# A nanobody against an Immunity protein 30 domain-containing protein

The nanobody covered an acidic surface near the C-terminus of an Immunity protein 30 domain-containing protein from Neisseriaceae. The site comprised a loop, the helix following it and the end of the chain, with hydrophobic side chains among the carboxylates. All structures and binding outcomes here were computed by a model, not measured in experiments.

Target: MKRKLVDILSNGDLSDMDKNNLILDLAEVQDSDLYMGILKYLDDKQFIKYHNIFIYALTFYPPEPLFDRAIKWIVNANFDIAHNAFNILNNIKEIDGDQVDNAFEYLTTSLHQKHEDWRSELIEETLNMFD

Starting nanobody: QVQLQESGGGLVQAGGSLRLSCAASGRTSDLGTVGWFRQAPGKEREFVATVLLRNDILVYADFVKGRFTLSRDNAKNMVYLQMNSLKPEDTAVYYCGARGASSGDRNFDSADYWGQGTQVTVSS

Predicted starting complex, target first:
Amino acid sequence: MKRKLVDILSNGDLSDMDKNNLILDLAEVQDSDLYMGILKYLDDKQFIKYHNIFIYALTFYPPEPLFDRAIKWIVNANFDIAHNAFNILNNIKEIDGDQVDNAFEYLTTSLHQKHEDWRSELIEETLNMFD
Amino acid sequence: QVQLQESGGGLVQAGGSLRLSCAASGRTSDLGTVGWFRQAPGKEREFVATVLLRNDILVYADFVKGRFTLSRDNAKNMVYLQMNSLKPEDTAVYYCGARGASSGDRNFDSADYWGQGTQVTVSS
């Protein structure tokens, strides 16, 4: 059970600043319960108020396990999440060739679909990472 | 143009290690990737590992499974492949391959420039 994140967020005695600081303290030590909790709730609209701190906290963790999710966020998530996903991708040091091939095909196919200009530009910029 | 020269191949017992080196010279600033490929007897050349020079991302074929490590020394224009836990099925000619940054081809099984290859033989 990913209790640490929910315990922080539901604590009525904590200001938003206090909640953010506790989340970052846990992220700095790469706490695994925080990580799993963030992944569980990042796409939950109930927690949209906290998405910025969630994504920033994820940057303290190894980015490689987030590769496939970040690629999907580039194509499917809102503006803020998609751009933070791009930032996560910028920190990747190692990936499997199969993951890159799959991501390239997915991103290239997605460009055939109609998107807002900012998303098409972001998808193209992401493809350039693999050039 | 770009010239690539491999070294470090040889004969090694199963379970052993080798370190391959690729020296790059010429117009290396135009490169997008530098990496390693291999070709076993009777088989097609296959991708092993490469580095994306724009952002230093390392890309590995699935079969290496952490046994091979790619690294580079930018000051010396060298790319290294450390091969550990070698198996007889790793026996192949290993080629350094590089692709130009402007090629537009992100297919990891291709390269624009090739070295002459270095033989790696793993005995049981």

Residues are numbered sequentially along each chain, rather than by an antibody scheme.

In the starting design, the first running best, binder L58 in CDR2 and Y60 in the framework formed backbone hydrogen bonds along target K93, I95 and G97. Binder V59 and F108 rested on target V100, and binder L52 on target F130. From CDR3, R106 made a salt bridge to the target's terminal D131.

## R54S/V59T/G104P/F108Y

Computed against the running best, R54S/V59T/G104P/F108Y was strongly negative for binding and was dropped. Binder R54 (CDR2) and G104 (CDR3) had only grazed the target, whereas V59 (CDR2) and F108 (CDR3) had covered target V100. The mutant could not be placed reliably. Hydroxyl groups beside that nonpolar residue may have been costly, as may a proline stiffening CDR3.

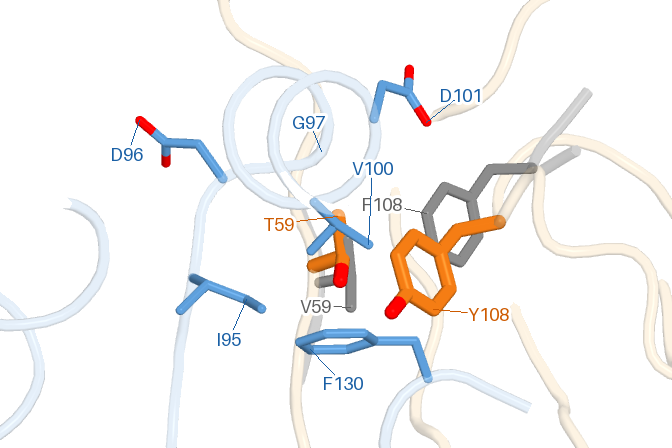
F108Y and V59T laid onto the earlier pose near target G97, V100 and D101, with old side chains gray, new ones orange and target residues blue. These views use one predicted model apiece and draw its polar contacts as dashes; only those that persist from model to model count as bonds in the text.

## N55D/D56N/G104K/F108D

When assessed, N55D/D56N/G104K/F108D fell far below the running best in predicted binding and was discarded. In CDR2, N55 had hydrogen-bonded to the target M129 backbone, while binder D56 and G104 were peripheral. No dependable pose emerged. Aspartate at 108 plausibly hurt, replacing hydrophobic cover for target V100 with a negative charge on an acidic surface.

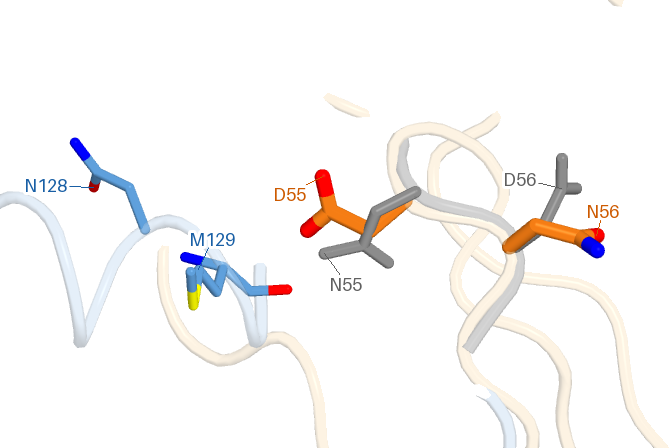
N55D and D56N laid onto the earlier pose beside target N128 and M129.

## G32S/R99K

In the G32S/R99K mutant, the modelled hold on the target was essentially unchanged, and the running best stayed. Binder G32 (CDR1) had brushed target D131, but serine made no lasting contact. Neither arginine nor lysine at 99 (CDR3) steadily engaged the target, so little was at stake.

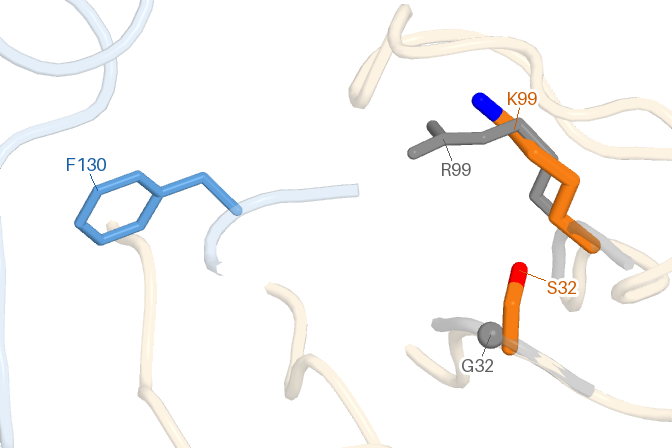
G32S and R99K with target F130.

## G32H/N55L/V59K/F108R

G32H/N55L/V59K/F108R was predicted to weaken binding and was set aside. Its pose was uncertain. Histidine added bulk near target D131, leucine lacked the polar side chain of binder N55, and both binder residues covering target V100 became charged. Positive charge apparently could not make up for these changes, even on an acidic target.

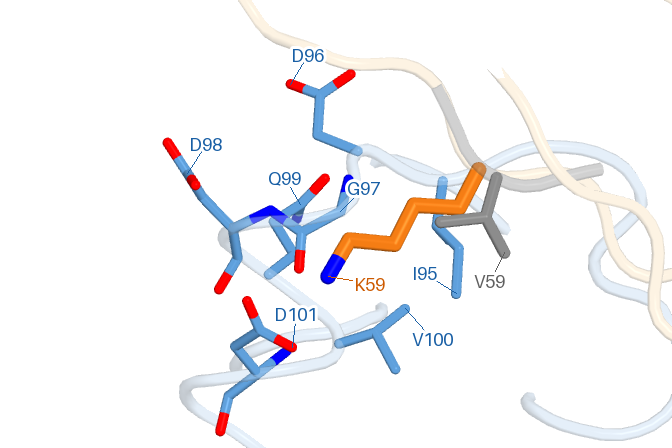
V59K laid onto the earlier pose among target I95, G97 and V100.

## G32A/V59L/F108H

Once G32A/V59L/F108H was made, the predicted interaction was greatly strengthened, and this mutant became the running best. Binder L59 kept the contact with target V100. H108 left that valine to lie against target G97, D98 and D101, hydrogen-bonding to the G97 backbone and to D101. Binder A32 made no steady contact, while I57 gained one with target F130.

Histidine retains a flat ring but adds polar nitrogens, which probably suited the start of this acidic helix. The swaps came together, however, so the credit could not be divided.

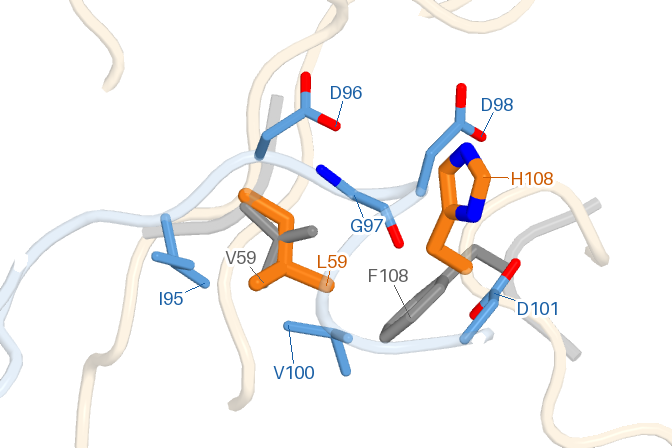
F108H and V59L against target G97, D98, V100 and D101.

## L52F/N107S

Following L52F/N107S, the target was expected to be bound less well, so neither swap was kept. In CDR2, the larger F52 reached target V100 as well as F130. In CDR3, serine skimmed target D101 as asparagine had. Elsewhere, binder I57 lost target F130, and Y60 lost its backbone hydrogen bonds to target I95 and G97, suggesting a shift in how the binder sat.

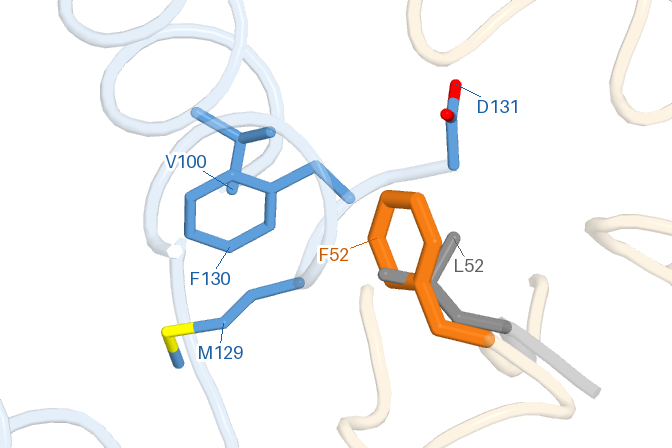
L52F near target V100 and F130.

## R106I/N107M

The computed effect of R106I/N107M on binding was strongly negative, and the running best stood. In CDR3, isoleucine kept arginine's contact with target F104 but could not form its salt bridge to D131. Binder M107 settled against target D101. The lost charge pair was the likeliest cost, and nonpolar contact with a carboxylate would offer little in return.

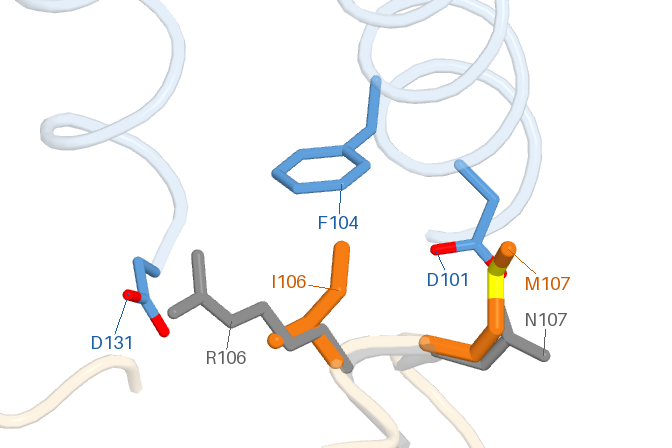
R106I and N107M near target D101, F104 and D131.

## L58I/L59Y

On assessment, L58I/L59Y underperformed the running best by a wide predicted margin and was rejected. Binder L58 had paired with the backbone of target K93 and I95, and L59 had rested on V100. The model found no convincing arrangement for the mutant. Tyrosine may have been too large for this closely fitted stretch of CDR2, though isoleucine's branching could also have mattered.

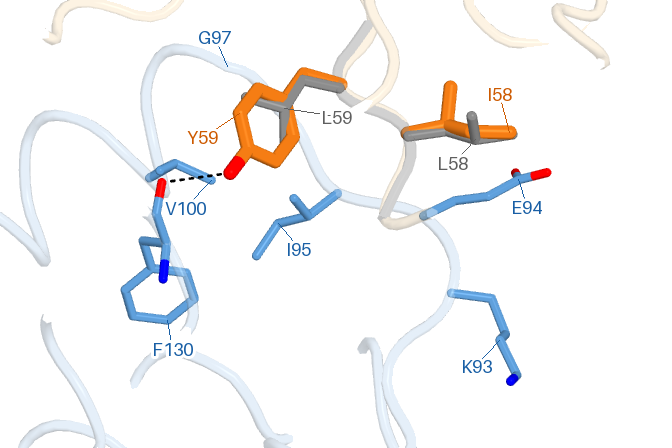
L58I and L59Y beside target K93, E94, I95 and V100.

## L52F/A101H/R106K/N107S

In the L52F/A101H/R106K/N107S mutant, the predicted hold was stronger, making it the new running best. Binder F52 again spanned target V100 and F130, and S107 remained marginal. K106 preserved both the contact with target F104 and the salt bridge to D131. Binder H101 (CDR3) lightly touched D131, where alanine had made no steady contact, and binder R99 gained a hydrogen bond to the D131 backbone.

Binder Y60 again lost its backbone bonds, and H108 slipped off target D98. Since L52F/N107S alone had fared worse, adding A101H/R106K made the difference, perhaps through better engagement of the target's C-terminus.

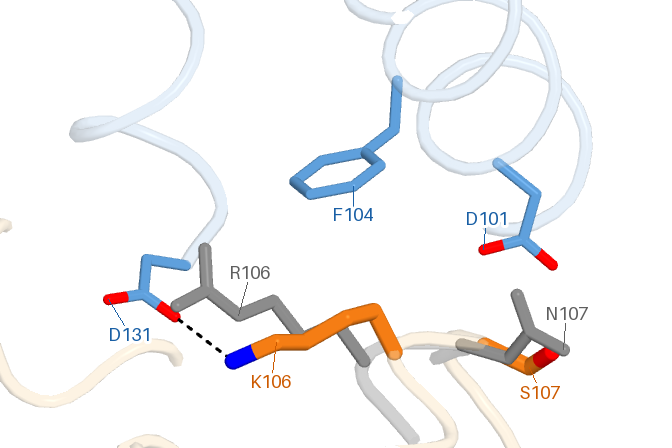
R106K and N107S near target D101, F104 and D131.

## I57H/L58F/L59I

I57H/L58F/L59I sharply weakened modelled binding and was not kept. In CDR2, I57 had lain loosely between the target's loop and its M129 and F130, L58 had paired with that loop, and L59 had fitted against target I95, G97 and V100. No reliable pose remained. New rings and altered branching may have spoiled this fit.

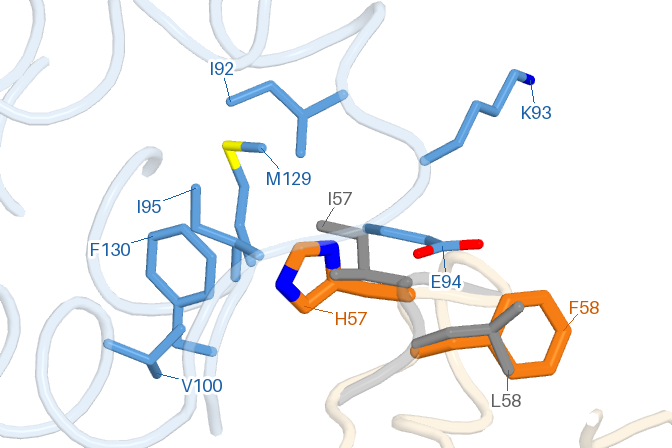
I57H and L58F laid onto the earlier pose near target K93, E94, I95 and F130.

## H101R/H108V

With H101R/H108V in place, the predicted interaction was badly undermined, and the mutant was dropped. Its placement was unresolved. Binder H101 had scarcely met target D131, whereas H108 had hydrogen-bonded to target G97 and D101. Valine's side chain cannot form such bonds, making it the more likely cause.

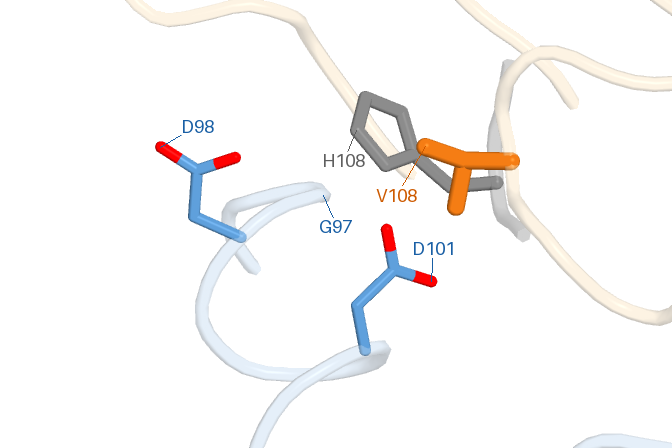
H108V beside target G97, D98 and D101.

## A32T/L58G/L59V

Following A32T/L58G/L59V, the target was expected to be bound about as well as before, and the running best was retained. Binder G58 lost leucine's contact with target E94 but kept the backbone bonds to K93 and I95, suggesting that the main chain mattered most here. The smaller V59 only grazed the target.

Possibly in compensation, binder T32 hydrogen-bonded to the target D131 backbone, I57 closed onto target I92 and I95, and R99 bonded to the target F130 backbone.

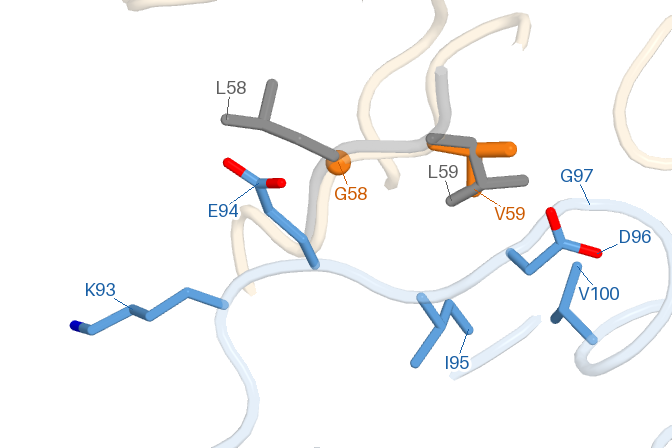
L58G and L59V along target K93, E94, I95 and V100.

## N55S/S107K

Computed against the running best, N55S/S107K was positive for binding and was carried forward. In CDR2, the shorter S55 kept the hydrogen bond to the target M129 backbone and nestled against that residue. In CDR3, K107 lay against target D101, which serine had only skimmed, bringing a complementary charge although no salt bridge appeared.

Binder A32 now pressed on target D131. Binder R99 moved its hydrogen bond from the D131 backbone to that of F130 and formed a salt bridge with D131. Either swap could have promoted this closer fit.

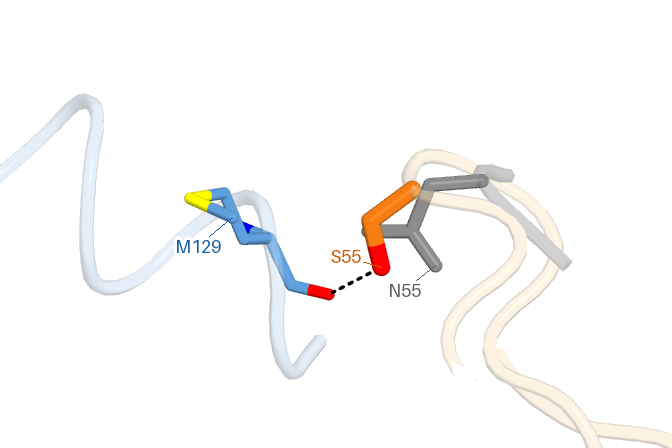
N55S beside target M129.

## F52W/R54H/S55K

Assessment put F52W/R54H/S55K far behind the running best in predicted binding, and it was discarded. Binder W52 kept target V100 and F130 and added a hydrogen bond to the F130 backbone, while R99 lost its own bond there. Binder H54 lacked arginine's hydrogen bond to target N128, and K55 left target M129 for N90. The new contacts seemingly did not repay those lost at the target's final helix.

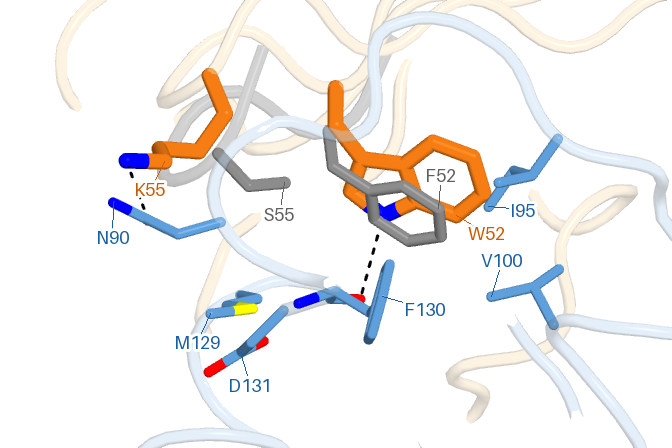
F52W and S55K near target N90, V100, M129 and F130.

## A32R/L58R/H108L

In the A32R/L58R/H108L mutant, the predicted hold was much weaker, so the running best stayed. The model could not settle on a pose. Arginines replaced the small binder A32 against target D131 and L58 against target E94, while leucine removed the polar ring facing target G97 and D101. Crowding or lost hydrogen bonds may have outweighed any charge attraction.

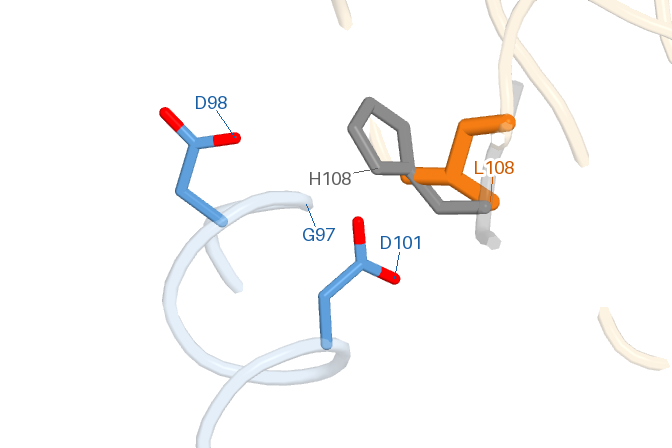
H108L laid onto the earlier pose beside target G97, D98 and D101.

## L59M/R99E

L59M/R99E was predicted to weaken binding greatly and was rejected. No trustworthy pose was found. Binder L59 had fitted against target I95 and G97, and R99 had gripped target F130 and D131. Glutamate would turn that salt bridge into repulsion, though the more flexible methionine may also have contributed.

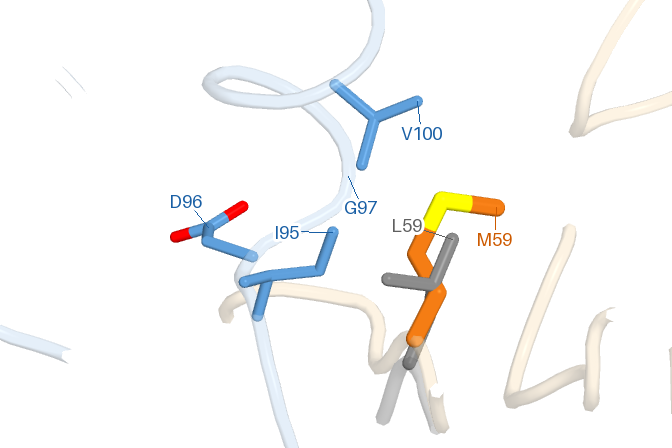
L59M near target I95, G97 and V100.

## What the target wants from a binder

The best design overall carried G32A/L52F/N55S/V59L/A101H/R106K/N107K/F108H. Its interface was modelled with confidence, and its predicted binding far exceeded that of the start.

Final nanobody: QVQLQESGGGLVQAGGSLRLSCAASGRTSDLATVGWFRQAPGKEREFVATVFLRSDILLYADFVKGRFTLSRDNAKNMVYLQMNSLKPEDTAVYYCGARGHSSGDKKHDSADYWGQGTQVTVSS

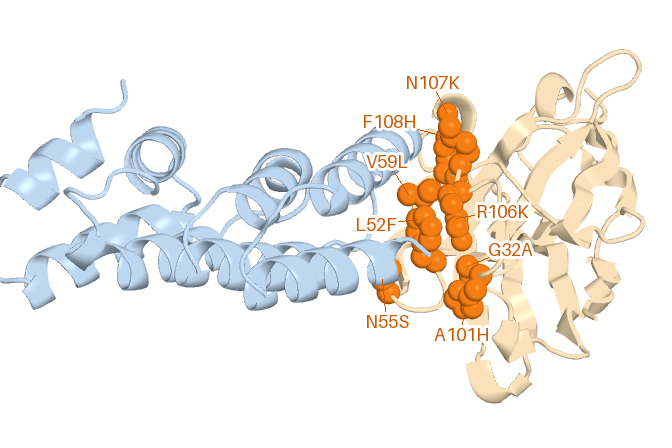
The final complex, with the target pale blue, the binder pale orange and side chains that differ from the start as orange spheres.

The predictions favor a CDR2 backbone paired with target K93 and I95 through binder position 58. Beside it, they favor leucine at 59 against target I95 and G97, with valine tolerated. Phenylalanine at 52 covered target V100 and F130, although its value depended on the accompanying swaps. A small polar residue at 55 suited the target M129 backbone, with binder R54 bonding to target N128.

Toward the acidic residues, the predictions favor precisely placed polar and basic groups: histidine at binder 108 for target G97 and D101, lysine at 107 beside D101, and arginine at 99 and lysine at 106 for target D131.

They disfavor acidic or aliphatic replacements at these CDR3 positions, bulky residues at 32 or 55, and aromatic or charged residues at 58 or 59. These warnings rest on combined swaps, so each is an inference about the individual position.